Interviewer: The target is a DUF5615 domain-containing protein from Pseudomonadota, with this sequence: MKLLLDENLSRRMLPSLEMDFPGSSQVALLGLEQVSDRRIWEYTKQRDYVIVTKDEDFHDLQAAWGYPPKVILLAMGNGSNQSIVQALCNSAEQLKRSLEDERIGLVELI

The starting binder is a nanobody: QLQLVESGGGLVQPGGSLRLSCEASGFTSDDKSMGWYRQAPGKQRELVAFIIDPTMKIYADSVKGRFTISRDNAKNTVYLQMNSLRPEDTAIYYCAKLRPGEDDPFNEENLYWGKGTPVTVSS

Predicted starting complex, target first:
Amino acid sequence: MKLLLDENLSRRMLPSLEMDFPGSSQVALLGLEQVSDRRIWEYTKQRDYVIVTKDEDFHDLQAAWGYPPKVILLAMGNGSNQSIVQALCNSAEQLKRSLEDERIGLVELI
Amino acid sequence: QLQLVESGGGLVQPGGSLRLSCEASGFTSDDKSMGWYRQAPGKQRELVAFIIDPTMKIYADSVKGRFTISRDNAKNTVYLQMNSLRPEDTAIYYCAKLRPGEDDPFNEENLYWGKGTPVTVSS
Repeated sequence: MKLLLDENLSRRMLPSLEMDFPGSSQVALLGLEQVSDRRIWEYTKQRDYVIVTKDEDFHDLQAAWGYPPKVILLAMGNGSNQSIVQALCNSAEQLKRSLEDERIGLVELI
Repeated sequence: QLQLVESGGGLVQPGGSLRLSCEASGFTSDDKSMGWYRQAPGKQRELVAFIIDPTMKIYADSVKGRFTISRDNAKNTVYLQMNSLRPEDTAIYYCAKLRPGEDDPFNEENLYWGKGTPVTVSS
């Protein structure tokens, strides 16, 4: 399972995510900083990324456009980069199990 | 000894809101993974929302954006805030808790069950 970090998430987290989530990236590194949400949606679908975001509006986007892509929503408040990496890595096995389920399109981390 | 006690069910009009509560008692595990299933008449029981300890929430697609699960660890209590209720949300709502060492809330054999609280959404 490879992650695509939203523009509001630091690409400096990527080295720490490589072990549990090999092949992960961030929207700036893929040239997606200034494209529409629809374009990001199609790109992530075609490349089998799971979107990681703090933006609660992804509930509505996924309701409108479906999944894939699946979404990890960070609902942890003002977490540091280290705390976000820790939450993702500590939950990695549960995230992979839950997001492989056809009935689940979105998981919230708290 | 081991109990899951639901409350907060009732009759509500479409578009209305309800808040369900479930208090867990008699459990000695530190695992706080709890959530909600529902069963409408003549239908299979389905997962609605679940907190998987320590930090993960999942929701069924049919309730996503309308229902919010939350937890008060000090009281061993899980809540389900149900907004924008629809007639198809009519069901008996069951509190459920993962057995120690389990991590799949979709496998009903992994769960302890409450008695259920009925919710009716009708005009």

Where do they meet?

Designer: Mainly at the target's strand from Leu106 to Leu109, the terminal Ile110, and the preceding helix and loop. The binder's CDR2 lies along that strand, its CDR3 reaches the helix and loop, and its framework meets target Gln62 and Tyr67. Numbering is sequential along each chain. Every structure and effect on binding here is a computed prediction, with nothing measured.

Interviewer: What happens to affinity with glutamate in place of the binder's Asp103?

Designer: Predicted affinity holds steady. Either acid at this CDR3 position rests against target Arg97 and forms a salt bridge with it, so the extra length seems to add nothing. The starting sequence remains the working design.

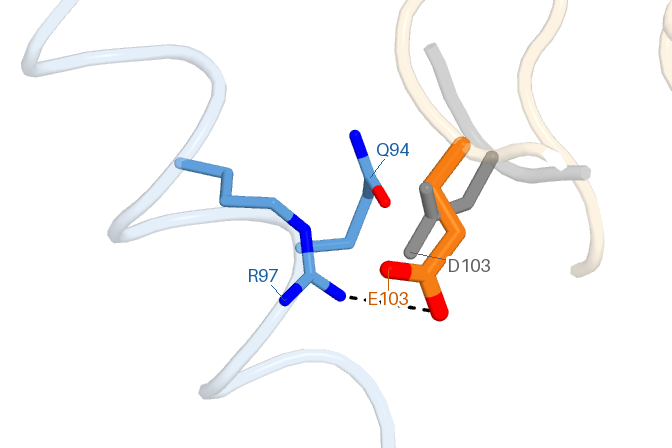
Glutamate (orange) in place of Asp103 (gray), with target Gln94 and Arg97 (blue). Each close-up shows one of several predicted models, with close polar atoms joined by dashes; the text goes by what most predictions agree on, which may be fewer bonds.

Interviewer: Is tyrosine in place of Lys57 likely to harm binding?

Designer: Yes, it is likely very harmful. In CDR2, Lys57 pairs its backbone with that of target Glu108 and lies against Ile110. With tyrosine, the binder cannot be placed reliably, so the new contacts are unknown. Lysine stays.

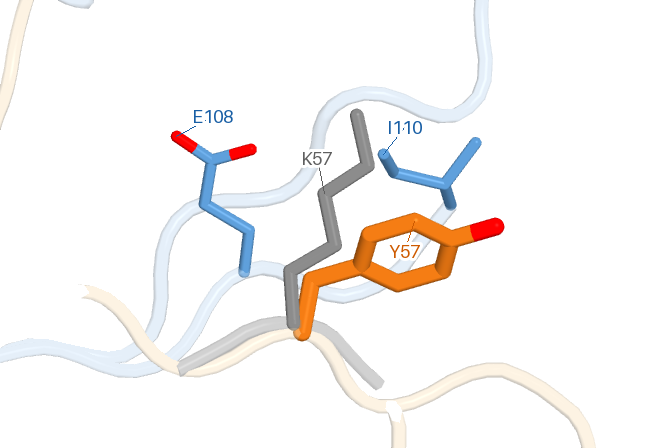
Tyrosine in place of Lys57, with target Glu108 and Ile110.

Interviewer: Would phenylalanine in place of Lys57, with glutamine in place of Phe106, bind less well than the working design?

Designer: Yes, far less well, by prediction. The pair removes both the lysine and the CDR3 ring that rests on target Asp101, Arg103 and Ile104. No dependable arrangement emerges, and the blame cannot be divided. Neither is kept.

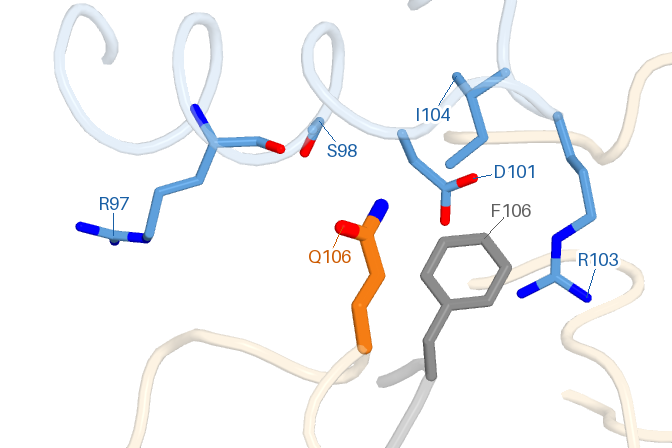
Glutamine in place of Phe106, with target Arg97, Ser98, Asp101, Arg103 and Ile104.

Interviewer: How does affinity respond to methionine in place of Lys57?

Designer: Computed affinity falls sharply, and the binder's position is again uncertain. Methionine is long and flexible like lysine but uncharged, as are both rings, which suggests that positive charge matters beside target Glu108. Lys57 remains.

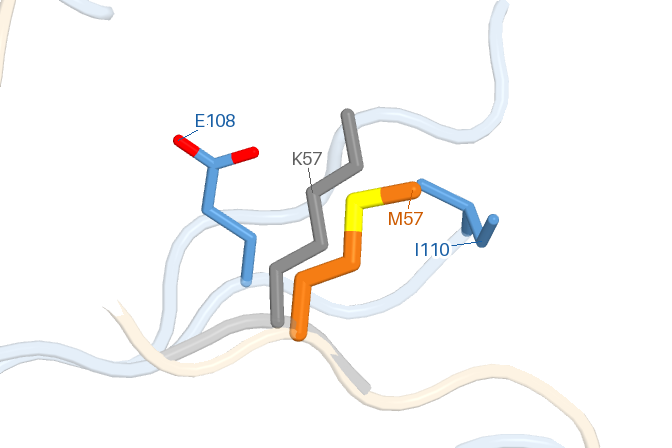
Methionine in place of Lys57, with target Glu108 and Ile110.

Interviewer: Is threonine in place of Met56, with alanine in place of Ile58, likely to hurt?

Designer: Yes, likely a great deal. In CDR2, Met56 nestles among target Gln94, Leu95, Val107 and Leu109, while Ile58 grazes Ile104 and Val107. Shortening both may leave this largely hydrophobic surface uncovered, though there is no trustworthy structure to show it. Both mutations are dropped.

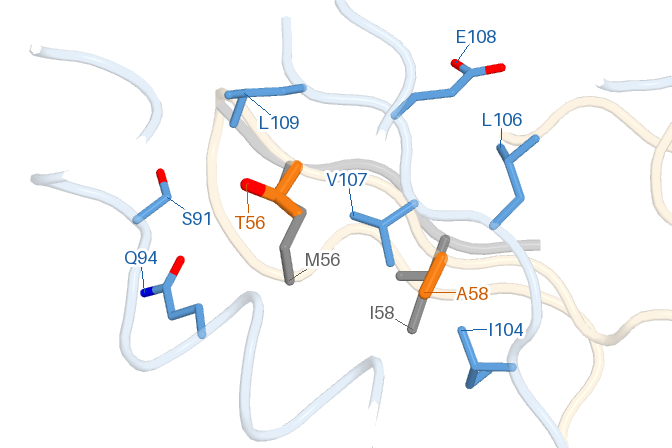
Threonine and alanine in place of Met56 and Ile58, with target residues including Gln94, Ile104, Val107 and Leu109.

Interviewer: Would tyrosine in place of Ile58 bind less well?

Designer: Yes, weaker binding is predicted. Isoleucine's light contact with target Ile104 and Val107 gives way to an unresolved complex, perhaps because the ring is too bulky. Isoleucine stays.

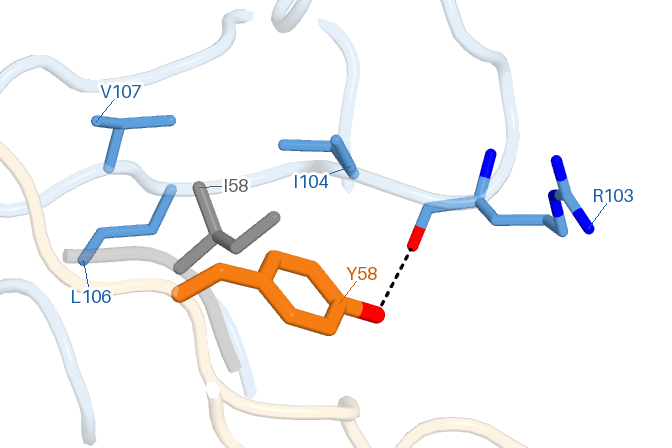
Tyrosine in place of Ile58, with target Arg103, Ile104, Leu106 and Val107.

Interviewer: What happens when tyrosine in place of Ile58 comes with asparagine in place of Tyr59?

Designer: Predicted affinity falls below the working design's. Tyr59, also in CDR2, only brushes target Ile104 and Glu108, and replacing it too still gives no convincing placement. Neither mutation carries forward.

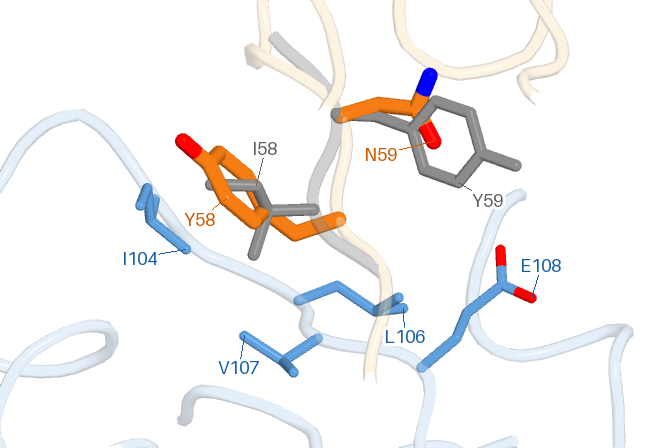
Tyrosine and asparagine in place of Ile58 and Tyr59, with target Ile104, Leu106, Val107 and Glu108.

Interviewer: Is aspartate in place of Pro54 likely to be harmful?

Designer: No, likely beneficial, and it joins the working design. This CDR2 proline has no steady target contact. Aspartate just grazes target Ile110, while binder Thr55 stops packing against that residue. The contacts don't explain the gain, though removing proline may let the loop relax.

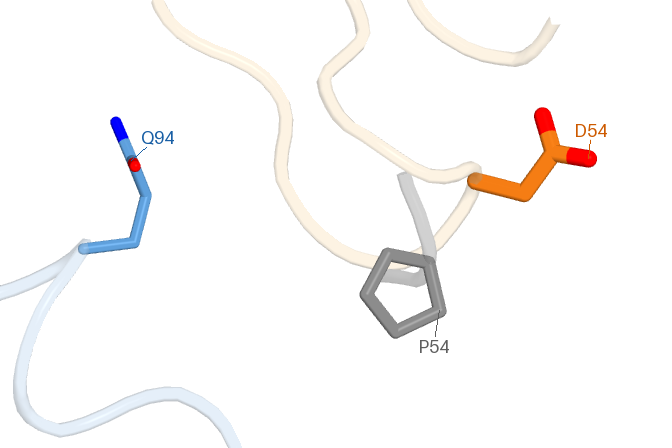
Aspartate in place of Pro54, with target Gln94.

Interviewer: Would glutamate in place of Asp103 now bind less well?

Designer: No, it is expected to bind about as well. The salt bridge to target Arg97 persists, although a hydrogen bond to Gln94 involving the backbone disappears. Aspartate stays.

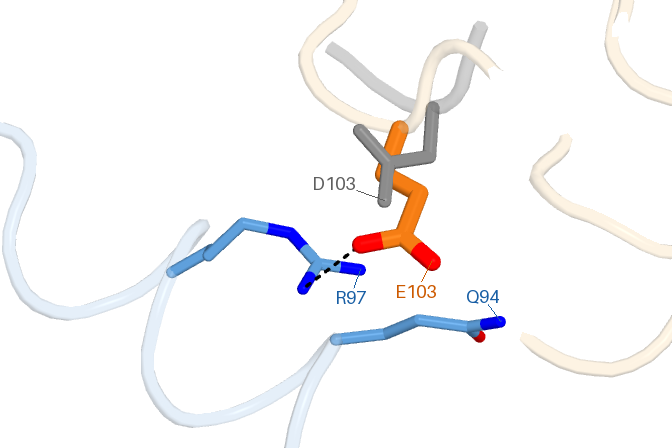
Glutamate in place of Asp103, with target Gln94 and Arg97.

Interviewer: What happens to affinity with serine in place of Tyr59 and leucine in place of Phe106?

Designer: Modelled affinity rises greatly, and both are kept. Ser59 brushes target Ile104 but no longer Glu108. Binder Leu106 still lies against target Asp101 and Ile104, and trades packing on Arg103 for a backbone hydrogen bond. Binder Asp103 gains one with target Arg97. Smaller side chains may let the loops settle better, but this step isolates neither mutation.

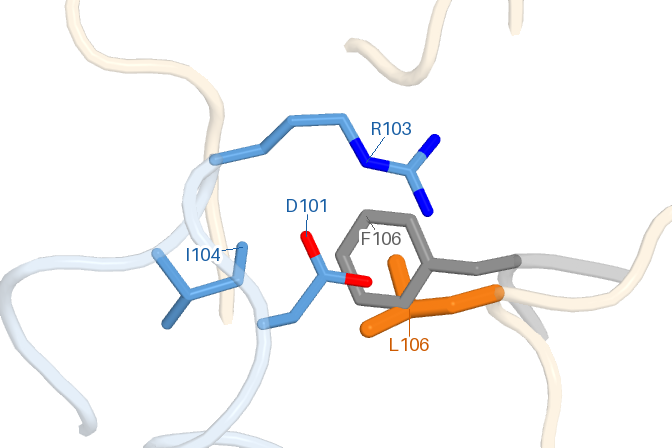
Leucine in place of Phe106, with target Asp101, Arg103 and Ile104.

Interviewer: Is asparagine in place of Thr55 likely to harm binding?

Designer: No, likely neutral. Both residues bond from the CDR2 backbone to the backbone of target Ile110, which probably explains why the swap matters so little. Threonine remains.

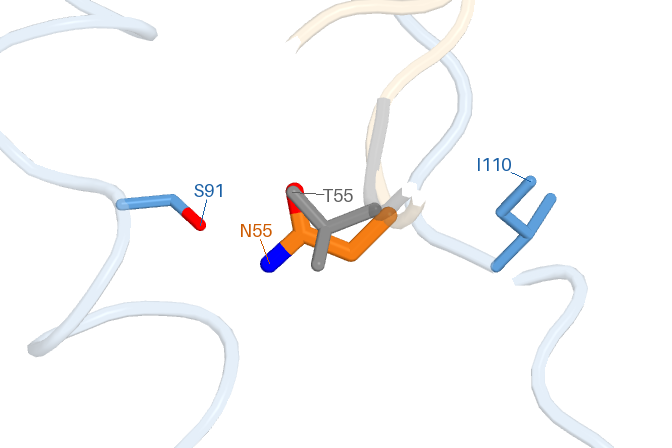
Asparagine in place of Thr55, with target Ser91 and Ile110.

Interviewer: Would serine in place of Ile52, with glutamate in place of Asp103, bind less well?

Designer: Yes, much less well in the prediction. Ile52 in CDR2 presses against target Gln94, which serine hardly reaches. Glu103 keeps the salt bridge to target Arg97 but loses the backbone hydrogen bonds with Gln94 and Arg97. Binder Leu106 loses its bond to target Arg103, though Thr55 regains packing on target Ile110. Since glutamate alone looks neutral in earlier steps, serine is the likelier cause. Both are dropped.

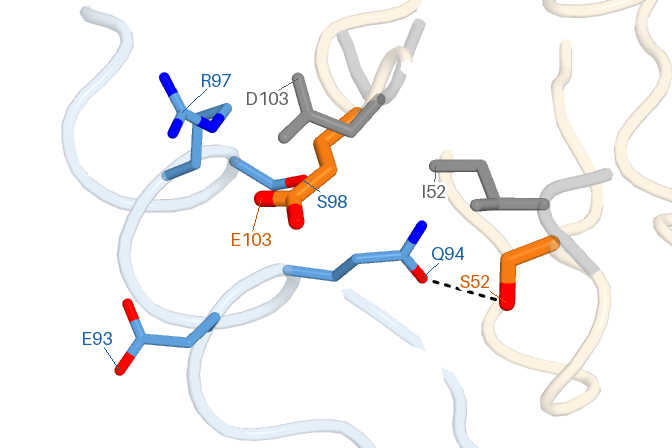
Serine and glutamate in place of Ile52 and Asp103, with target Glu93, Gln94, Arg97 and Ser98.

Interviewer: How does affinity change with glutamine in place of Asp54 and threonine in place of Ile58?

Designer: It is predicted to fall. Position 54 grazes target Ile110 either way. Ile58 by now sits firmly on target Ile104 and Val107, whereas threonine keeps Ile104, loses Val107 and hydrogen-bonds to the backbone of target Leu106. Binder Asp103 stops packing on target Arg97, while binder Leu106 gains target Ser98 and binder Glu108 forms a salt bridge with target Arg103. Lost hydrophobic contact may outweigh these additions, but either mutation could contribute. Neither stays.

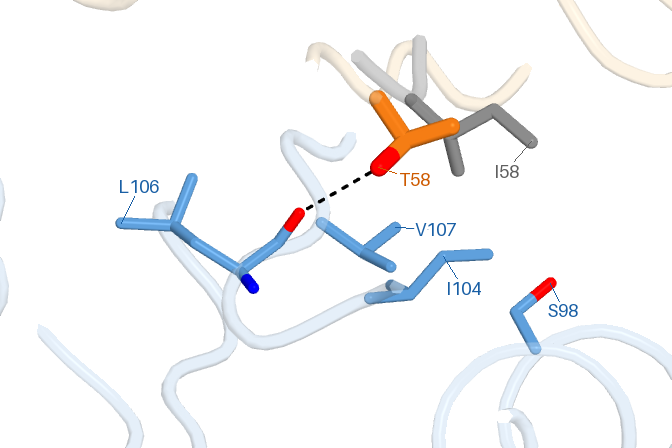
Threonine in place of Ile58, with target Ser98, Ile104, Leu106 and Val107.

Interviewer: Is arginine in place of Asp104 likely to hurt?

Designer: No, it likely helps, and it enters the working design. Both side chains at this CDR3 position lean on target Arg97, but arginine adds a salt bridge to Glu100. Offering that acid a long, positive partner plausibly explains the gain.

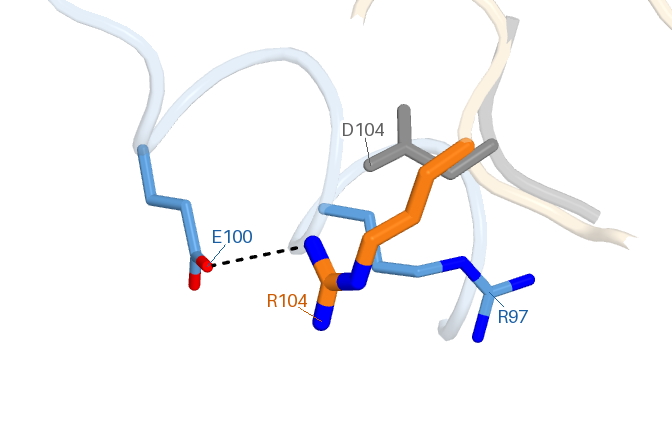
Arginine in place of Asp104, with target Arg97 and Glu100.

Interviewer: Beside that arginine, would glutamate in place of Asp103 bind less well?

Designer: No, about as well, as computed. Glutamate keeps the packing and salt bridge with target Arg97 and the backbone hydrogen bond with Gln94. The backbone bond with Arg97 goes, as does binder Leu106's packing on target Arg103, at no evident cost. Asp103 stays.

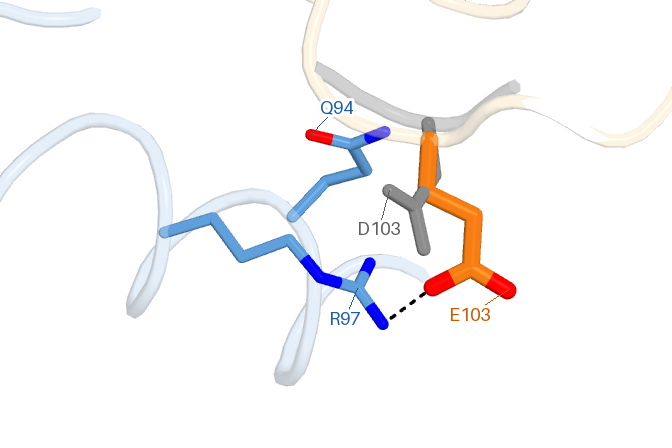
Glutamate in place of Asp103, with target Gln94 and Arg97.

Interviewer: What happens to affinity with tyrosine in place of the binder's Leu106?

Designer: Predicted affinity drops steeply. Leucine fits against target Asp101, Arg103 and Ile104, with a backbone hydrogen bond to Arg103. Tyrosine instead rests on target Ser98 and bonds to the backbones of Arg97 and Ser98, while binder Asp103 loses its backbone bond with Arg97. The ring seems too large for leucine's niche, so leucine is retained.

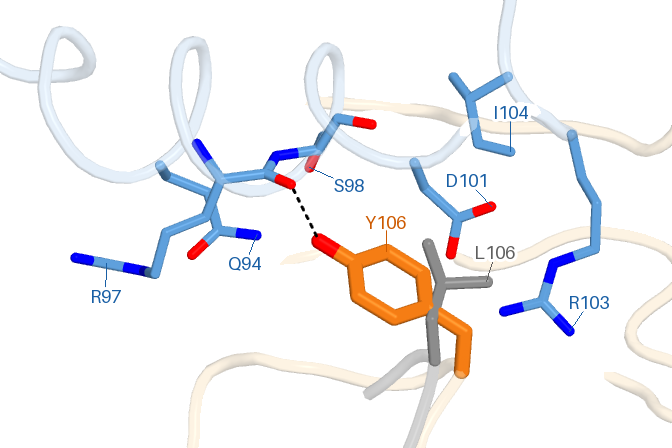
Tyrosine in place of Leu106, with target Gln94, Arg97, Ser98, Asp101, Arg103 and Ile104.

Interviewer: Is tyrosine in place of Ile58, with leucine in place of Ser59, likely to be harmful?

Designer: Yes, likely severely, and neither is kept. Tyr58 holds target Ile104 but swaps Val107 for Arg103, bonding to its backbone. Leu59 brushes target Glu108 rather than Ile104. Binder Leu106 and Glu108 again pick up target Ser98 and Arg103. However, binder Met56 and Asp103 lose packing on target Leu109 and Arg97, respectively, and framework Asp61 loses its hydrogen bond to target Tyr67. Such scattered losses suggest that the whole binder shifts.

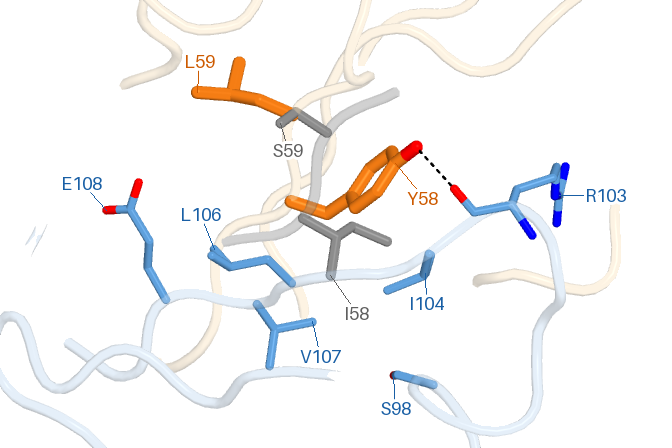
Tyrosine and leucine in place of Ile58 and Ser59, with target residues including Arg103, Ile104, Val107 and Glu108.

Interviewer: Which design comes out best?

Designer: The one carrying Asp54, Ser59, Arg104 and Leu106. Its interface is confidently modelled, and it is predicted to bind far better than the start: QLQLVESGGGLVQPGGSLRLSCEASGFTSDDKSMGWYRQAPGKQRELVAFIIDDTMKISADSVKGRFTISRDNAKNTVYLQMNSLRPEDTAIYYCAKLRPGEDRPLNEENLYWGKGTPVTVSS

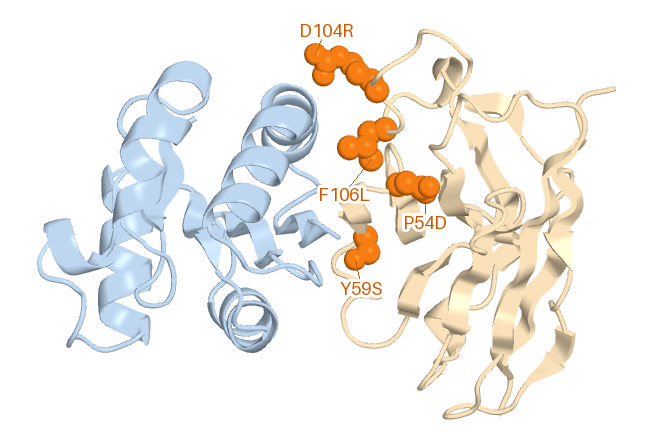
The final complex, with the target pale blue, the binder pale orange and the changed side chains as orange spheres.

Interviewer: What does this target want from a binder?

Designer: The predictions favor a CDR2 whose backbone pairs with target Ile110 and Glu108 through positions 55 and 57, with threonine or asparagine at 55 and lysine at 57. Around these, hydrophobic Ile52, Met56 and Ile58 cover target Gln94, Leu95, Ile104, Val107 and Leu109. Aspartate is preferred to proline at 54. Framework Asp61 and Lys64 contact target Tyr67, His59 and Gln62, though no step tests them.

In CDR3, they favor either acid at 103 for target Arg97, arginine at 104 for target Glu100, and leucine at 106 against the target's loop, accompanied by serine at 59 in CDR2. They argue against uncharged replacements for binder Lys57, tyrosine at 58 or 106 and, on the evidence of paired mutations only, shrinking the hydrophobic side chains at 52, 56 and 58.